Client: The target is the bacterial nitrite reductase small subunit NirD: MNAVVSESNDWLEIGKIEDIPKLGSRVVKRAEGDIAIFRNSDNEVFALLNRCPHKGGPLSEGIVYGKTVTCPMHNWCLGLNNGEAVAPDEGCTPTYPIKIEGEKVFLSLQQQNDCEAETE

The starting minibinder is: GMTLKDIKENKELRELYEKADIYRIYSEGDVSIVFFAEKVKKKYYLIETILLFKGEIVGRATMIREFKSEKDLENFMDMKAKQYLKLFVRKFSQ

Predicted starting complex, target first:
Amino acid sequence: MNAVVSESNDWLEIGKIEDIPKLGSRVVKRAEGDIAIFRNSDNEVFALLNRCPHKGGPLSEGIVYGKTVTCPMHNWCLGLNNGEAVAPDEGCTPTYPIKIEGEKVFLSLQQQNDCEAETE
Amino acid sequence: GMTLKDIKENKELRELYEKADIYRIYSEGDVSIVFFAEKVKKKYYLIETILLFKGEIVGRATMIREFKSEKDLENFMDMKAKQYLKLFVRKFSQ
């Protein structure tokens, strides 16, 4: 049995990079769980489930610095690129692919990392 | 450490300062944390937290956290500033 090629990913145009505050985020609301879209000082864009793996804190309200976000509840730092808690904490939150074409931002809802979302 | 003059000289910080009813600056070494809060009726709302390194904005969080008194807001800002300074002073020293 052959693996399915990833070309089946659907890209959703969610807006422009300028719609995302620098060092900030915007939230894509979904019944399956909100997705936070972050923009750092280098204009890199990342998408994570808007739920900290520790106690479900809203990552969209966290301090964005470089390639990390610090959850406001208990200060867990998560890598924006991989959704993983920075040591010594352990845990992860789902990440989703982002594609930038010109000024347009596209989101794929096909989860990028091997993380299963945790609930509290 | 960072002062009100520094806030007013930075366009982005000045704009936040002008909207805020309350601000606080906390510094340790080259790291500063600045909070901006608003009072609406009888309640207090923490709105912005700014992380600076060597006078440059390097991190930011936007939140709306409600407090029933100015004292509760001040205690929270003191606590979070200590936590953030410990975290980021260590991070930036590496």

Consultant: All structures and effects discussed here are model predictions, and none has been tested experimentally.

Client: What does L87H do to the starting binder?

Consultant: This mutant is expected to be a weaker binder. L87, in helix 3, only grazes the target's T70 and C77. Histidine rests against target N75 instead, as does the binder's Y84. Those new contacts do not explain the decline, though a nonpolar side chain may suit this spot better. The starting design remains the baseline for comparison.

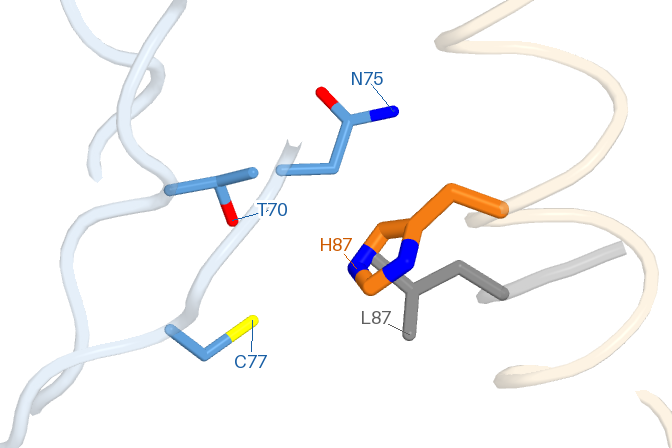
L87H near target T70, N75 and C77, with the old side chain gray, the new one orange and target residues blue. Each close-up shows one of several predicted models, with close polar atoms joined by dashes; the text counts only contacts that most of the models share.

Client: What about K91H, in the same helix?

Consultant: That is expected to be a stronger binder. Lysine lies against the target's Y65, and histidine keeps that contact while adding a hydrogen bond to it. A compact ring with polar nitrogens plausibly suits a tyrosine better than a long, flexible chain does. K91H joins the baseline.

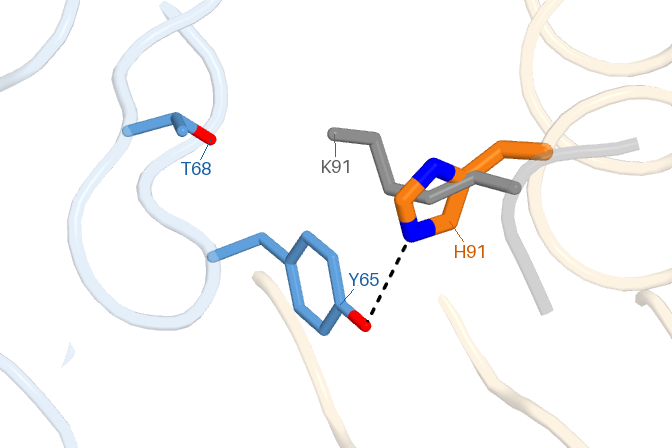
K91H with target Y65 and T68.

Client: Suppose we combine V58L and G59W in strand 4.

Consultant: The expectation is a much weaker binder, with no reliable placement on the target. In the baseline, V58 touches the target's Y65, while G59 sits just within reach of target L23, I63, V64 and Y65. Tryptophan may be too large for that space, but this pair alone cannot tell us which replacement is responsible. Neither is kept.

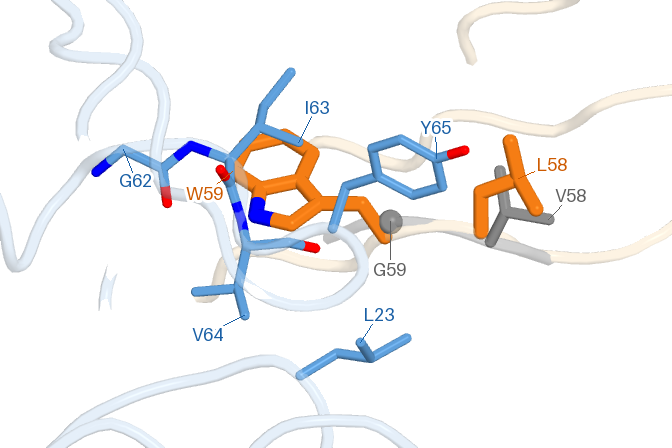
V58L and G59W laid onto the earlier design's pose, with target L23, G62, I63, V64 and Y65.

Client: How does T49I fare, in strand 3?

Consultant: It is expected to be about as strong a binder as the baseline. Threonine and isoleucine both merely brush the target's I63, so the extra hydrophobic bulk finds no new contact. T49 stays.

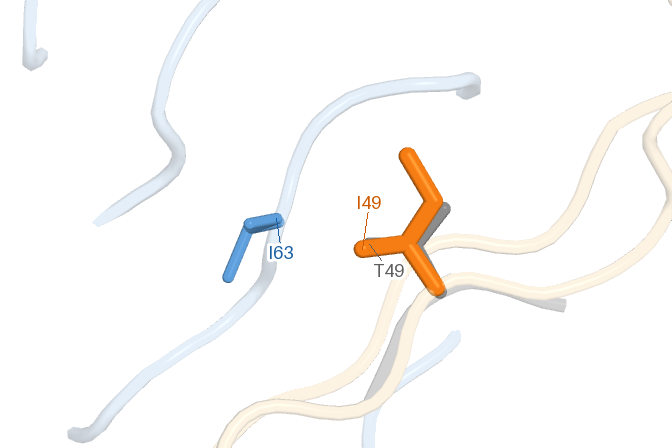
T49I with target I63.

Client: And T62Q, in strand 4?

Consultant: With this replacement we expect a stronger binder. Threonine makes only glancing contact with the target's S60 and E61, whereas glutamine lies against target P21. Its greater length probably lets it reach that loop. T62Q is carried forward.

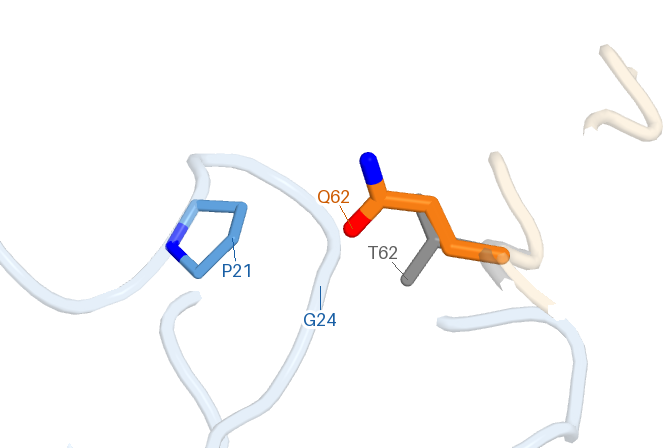
T62Q with target P21 and G24.

Client: What happens with R60M and R65K together, on that same strand?

Consultant: The mutant is expected to be a stronger binder. Like arginine, M60 leans on the target's L23 and forms a backbone-to-backbone hydrogen bond with target V64. Binder position 65 has no lasting target contact with either residue. Elsewhere, the binder's T49 settles against target I63, and its Q62 leaves target P21.

An uncharged, hydrophobic methionine is a plausible partner for leucine, but the credit belongs to the pair, and both enter the baseline.

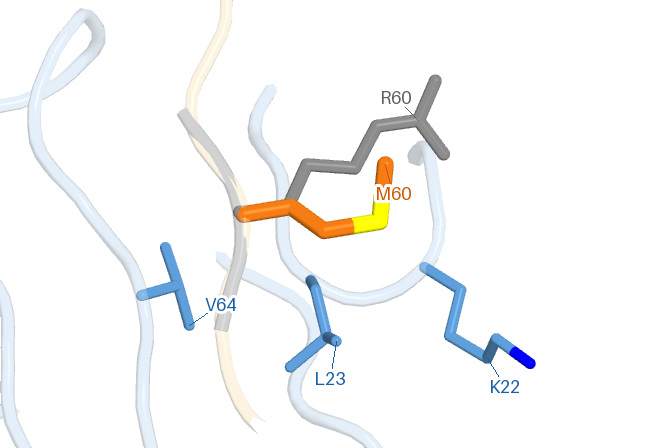
R60M with target K22, L23 and V64.

Client: What does G59W do by itself?

Consultant: It is expected to give a much weaker binder, again without a dependable bound arrangement. So tryptophan is enough to cause this without V58L. The binder's G59 lies close to target L23, I63, V64 and Y65, right beside the backbone hydrogen bond made by M60. A large ring there probably keeps the strands apart. Glycine stays.

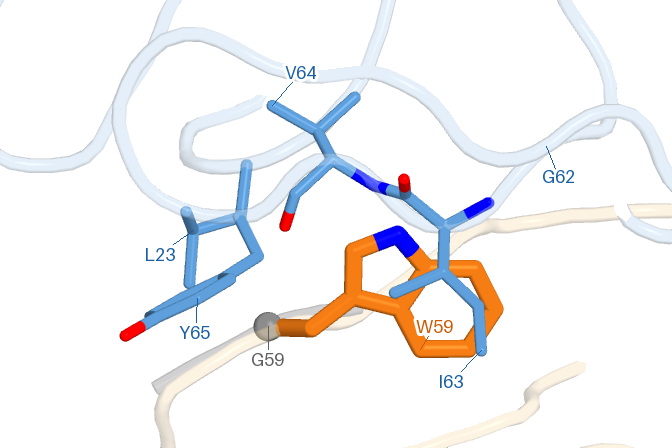
G59W laid onto the earlier design's pose, with target L23, G62, I63, V64 and Y65.

Client: How about E9D, over in helix 1?

Consultant: A much weaker binder is expected. Neither glutamate nor aspartate holds a contact with the target, so the interface offers no explanation. Aspartate is generally less favorable in helices and might unsettle the binder's own structure, but that is a guess. E9 is retained.

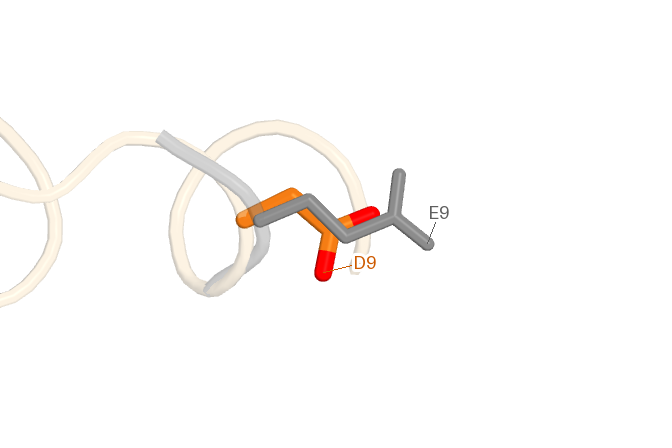
E9D, with no target residue close enough to be drawn.

Client: What is the prediction for K80I, in helix 3?

Consultant: It is expected to be a much weaker binder. Lysine hydrogen-bonds to the backbone of target P72 and to target N75. Isoleucine touches P72 but can make neither bond with its side chain, and the binder's Q83 also loses its hydrogen bond to N75.

There are gains elsewhere: the binder's Q62 meets target P21 and bonds to the backbone of target K22, and the binder's K65 forms a salt bridge with target E61. These apparently cannot make up for the polar contacts lost around N75, and K80 stays.

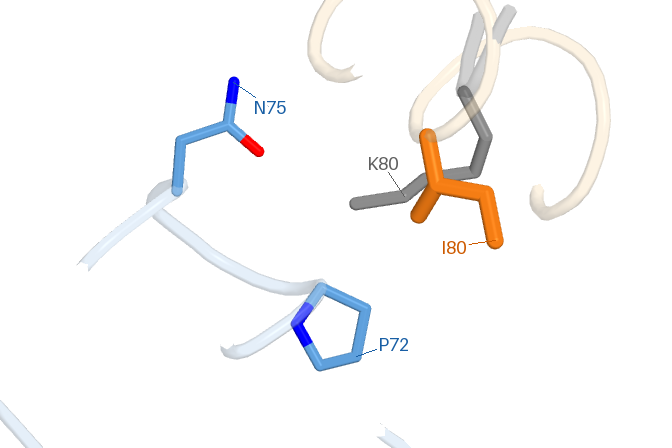
K80I with target P72 and N75.

Client: How does L87H behave on the current baseline?

Consultant: Here too we expect a weaker binder. L87 now rests against the target's C77, and histidine touches both C77 and target N75. The binder's Y84 also meets N75, and Q83 gains a backbone hydrogen bond with it, but the original hydrogen bonds from K80 and Q83 to N75 disappear. In both backgrounds histidine moves in beside N75, which may disturb that polar site. We keep leucine.

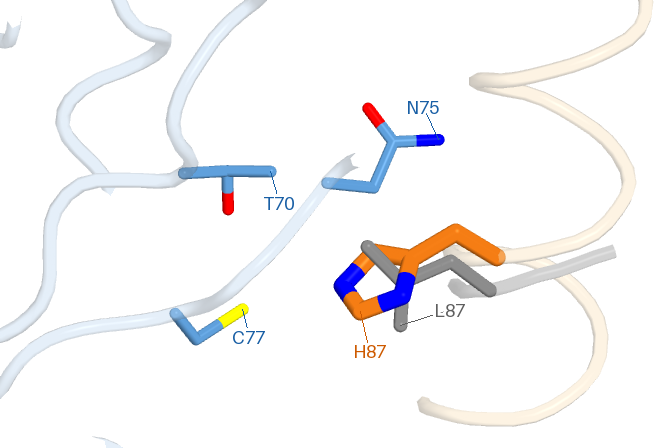
L87H with target T70, N75 and C77.

Client: What follows from E48N, in strand 3?

Consultant: This mutant is expected to be a much weaker binder. Position 48 has no persistent target contact before or after. The binder's Q62 actually gains contact with target P21 and hydrogen bonds to the backbones of target K22 and L23, so the contacts do not account for the result. The baseline keeps E48.

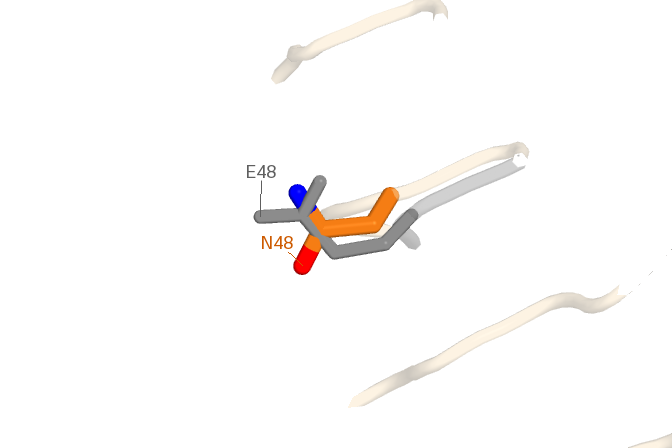
E48N, with no target residue close enough to be drawn.

Client: And I64T, in strand 4?

Consultant: The expected result is neither a stronger nor a weaker binder, to any clear degree. The binder's I64 only skims target E61, and threonine has no regular target contact. Such a marginal touch seems to contribute little. The baseline is unchanged.

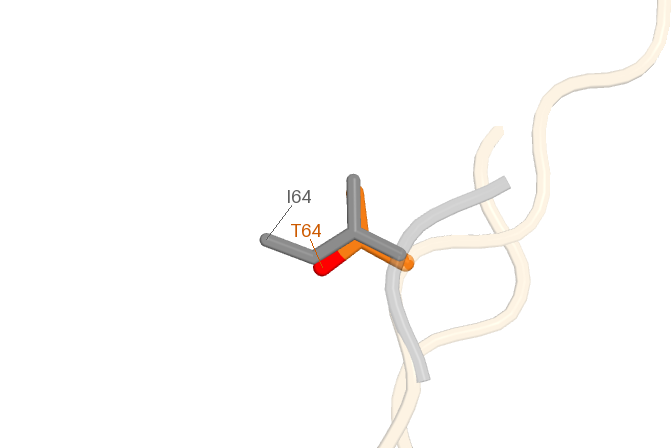
I64T, with no target residue close enough to be drawn.

Client: What does T49I do in the present background?

Consultant: Now it is expected to be a weaker binder. In this baseline T49 sits firmly against the target's I63, while isoleucine only brushes it. Earlier, when threonine's own contact was faint, the replacement was neutral. The difference may be that there is now a good contact to lose, so T49 remains.

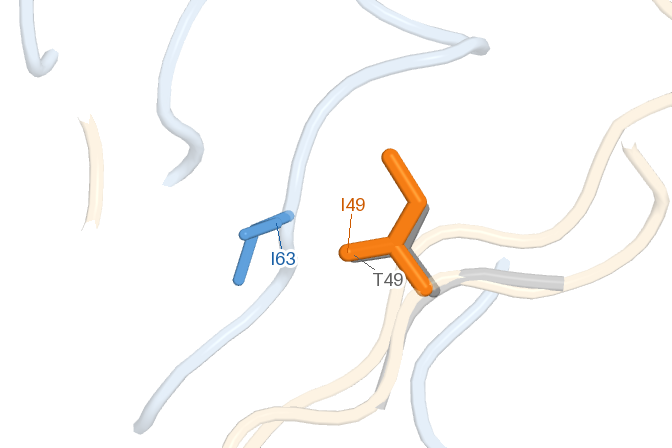
T49I with target I63.

Client: What if T49I is paired with F88Y, in helix 3?

Consultant: The pair is expected to make a weaker binder. Tyrosine preserves phenylalanine's contact with target I63 and adds a hydrogen bond to target T70, but position 49 again loosens its hold on I63. Since T49I alone has a similar outcome, we cannot blame the tyrosine, only say that its new bond does not rescue the pair. Neither is adopted.

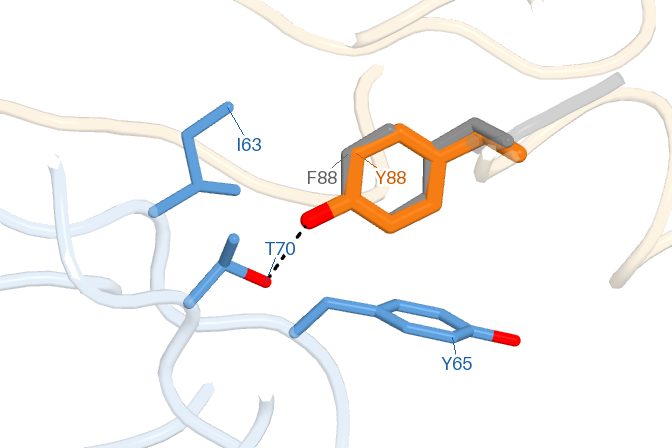
F88Y with target I63, Y65 and T70.

Client: How does M60K compare with the baseline?

Consultant: We expect a weaker binder. Lysine keeps the contact with target L23 and the backbone bond to target V64, and adds a hydrogen bond to the backbone of target K22. The binder's M63 gains contact with target P72, but its T49 comes away from target I63.

That T49 contact is also faint with the earlier arginine. A neutral side chain may therefore seat this region better than a positive one, though the arginine comparison includes R65K. M60 stays.

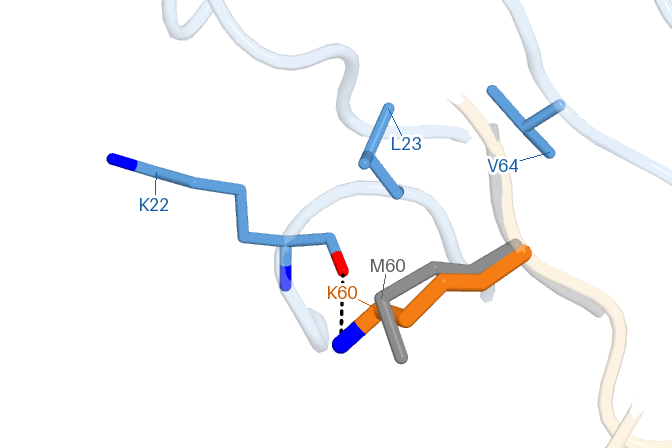
M60K with target K22, L23 and V64.

Client: And F88L?

Consultant: That is expected to be a much weaker binder. Phenylalanine lies against the target's I63, whereas leucine contacts target Y65, and the binder's V58 loses its own contact with Y65. This suggests that the site needs the reach and broad face of an aromatic ring, which tyrosine also supplies. F88 is kept.

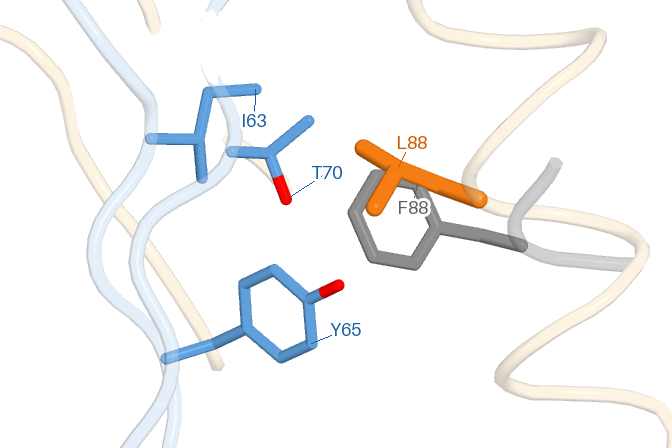
F88L with target I63, Y65 and T70.

Client: Which design comes out best overall?

Consultant: The one carrying R60M, T62Q, R65K and K91H. It is expected to be a much stronger binder than the starting design, and its interface is predicted with confidence.

Its sequence is: GMTLKDIKENKELRELYEKADIYRIYSEGDVSIVFFAEKVKKKYYLIETILLFKGEIVGMAQMIKEFKSEKDLENFMDMKAKQYLKLFVRHFSQ

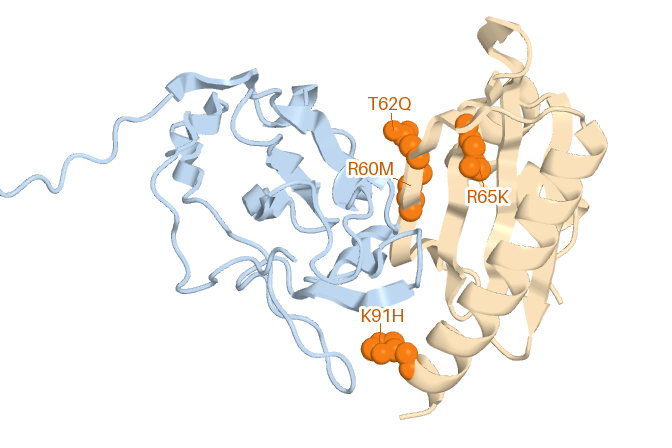
The whole final complex, with the target pale blue, the binder pale orange and side chains that differ from the start as orange spheres.

Client: What does this target want from a binder?

Consultant: The predictions favor close coverage of the target's I63 and Y65 by strands 3 and 4 and helix 3. The binder's T49, A61, Y84 and F88 surround I63, with threonine preferred to isoleucine at 49 and an aromatic ring to leucine at 88. Its V58, F92 and H91 meet Y65, where histidine can also offer a hydrogen bond.

Along binder strand 4, they favor tiny glycine at 59, neutral methionine at 60 beside target L23, and the backbone bond to target V64, with M63 against target E61. Glutamine is preferred to threonine at 62, although its contacts vary. At the polar site around target P72 and N75, they favor hydrogen-bonding side chains, the binder's K80 and Q83, with nonpolar L87 against target C77.

They argue against tryptophan at binder position 59, lysine at 60, isoleucine at 80 and histidine at 87. E9D and E48N are also disfavored despite making no lasting target contact, so residues outside the interface should not be assumed free to change.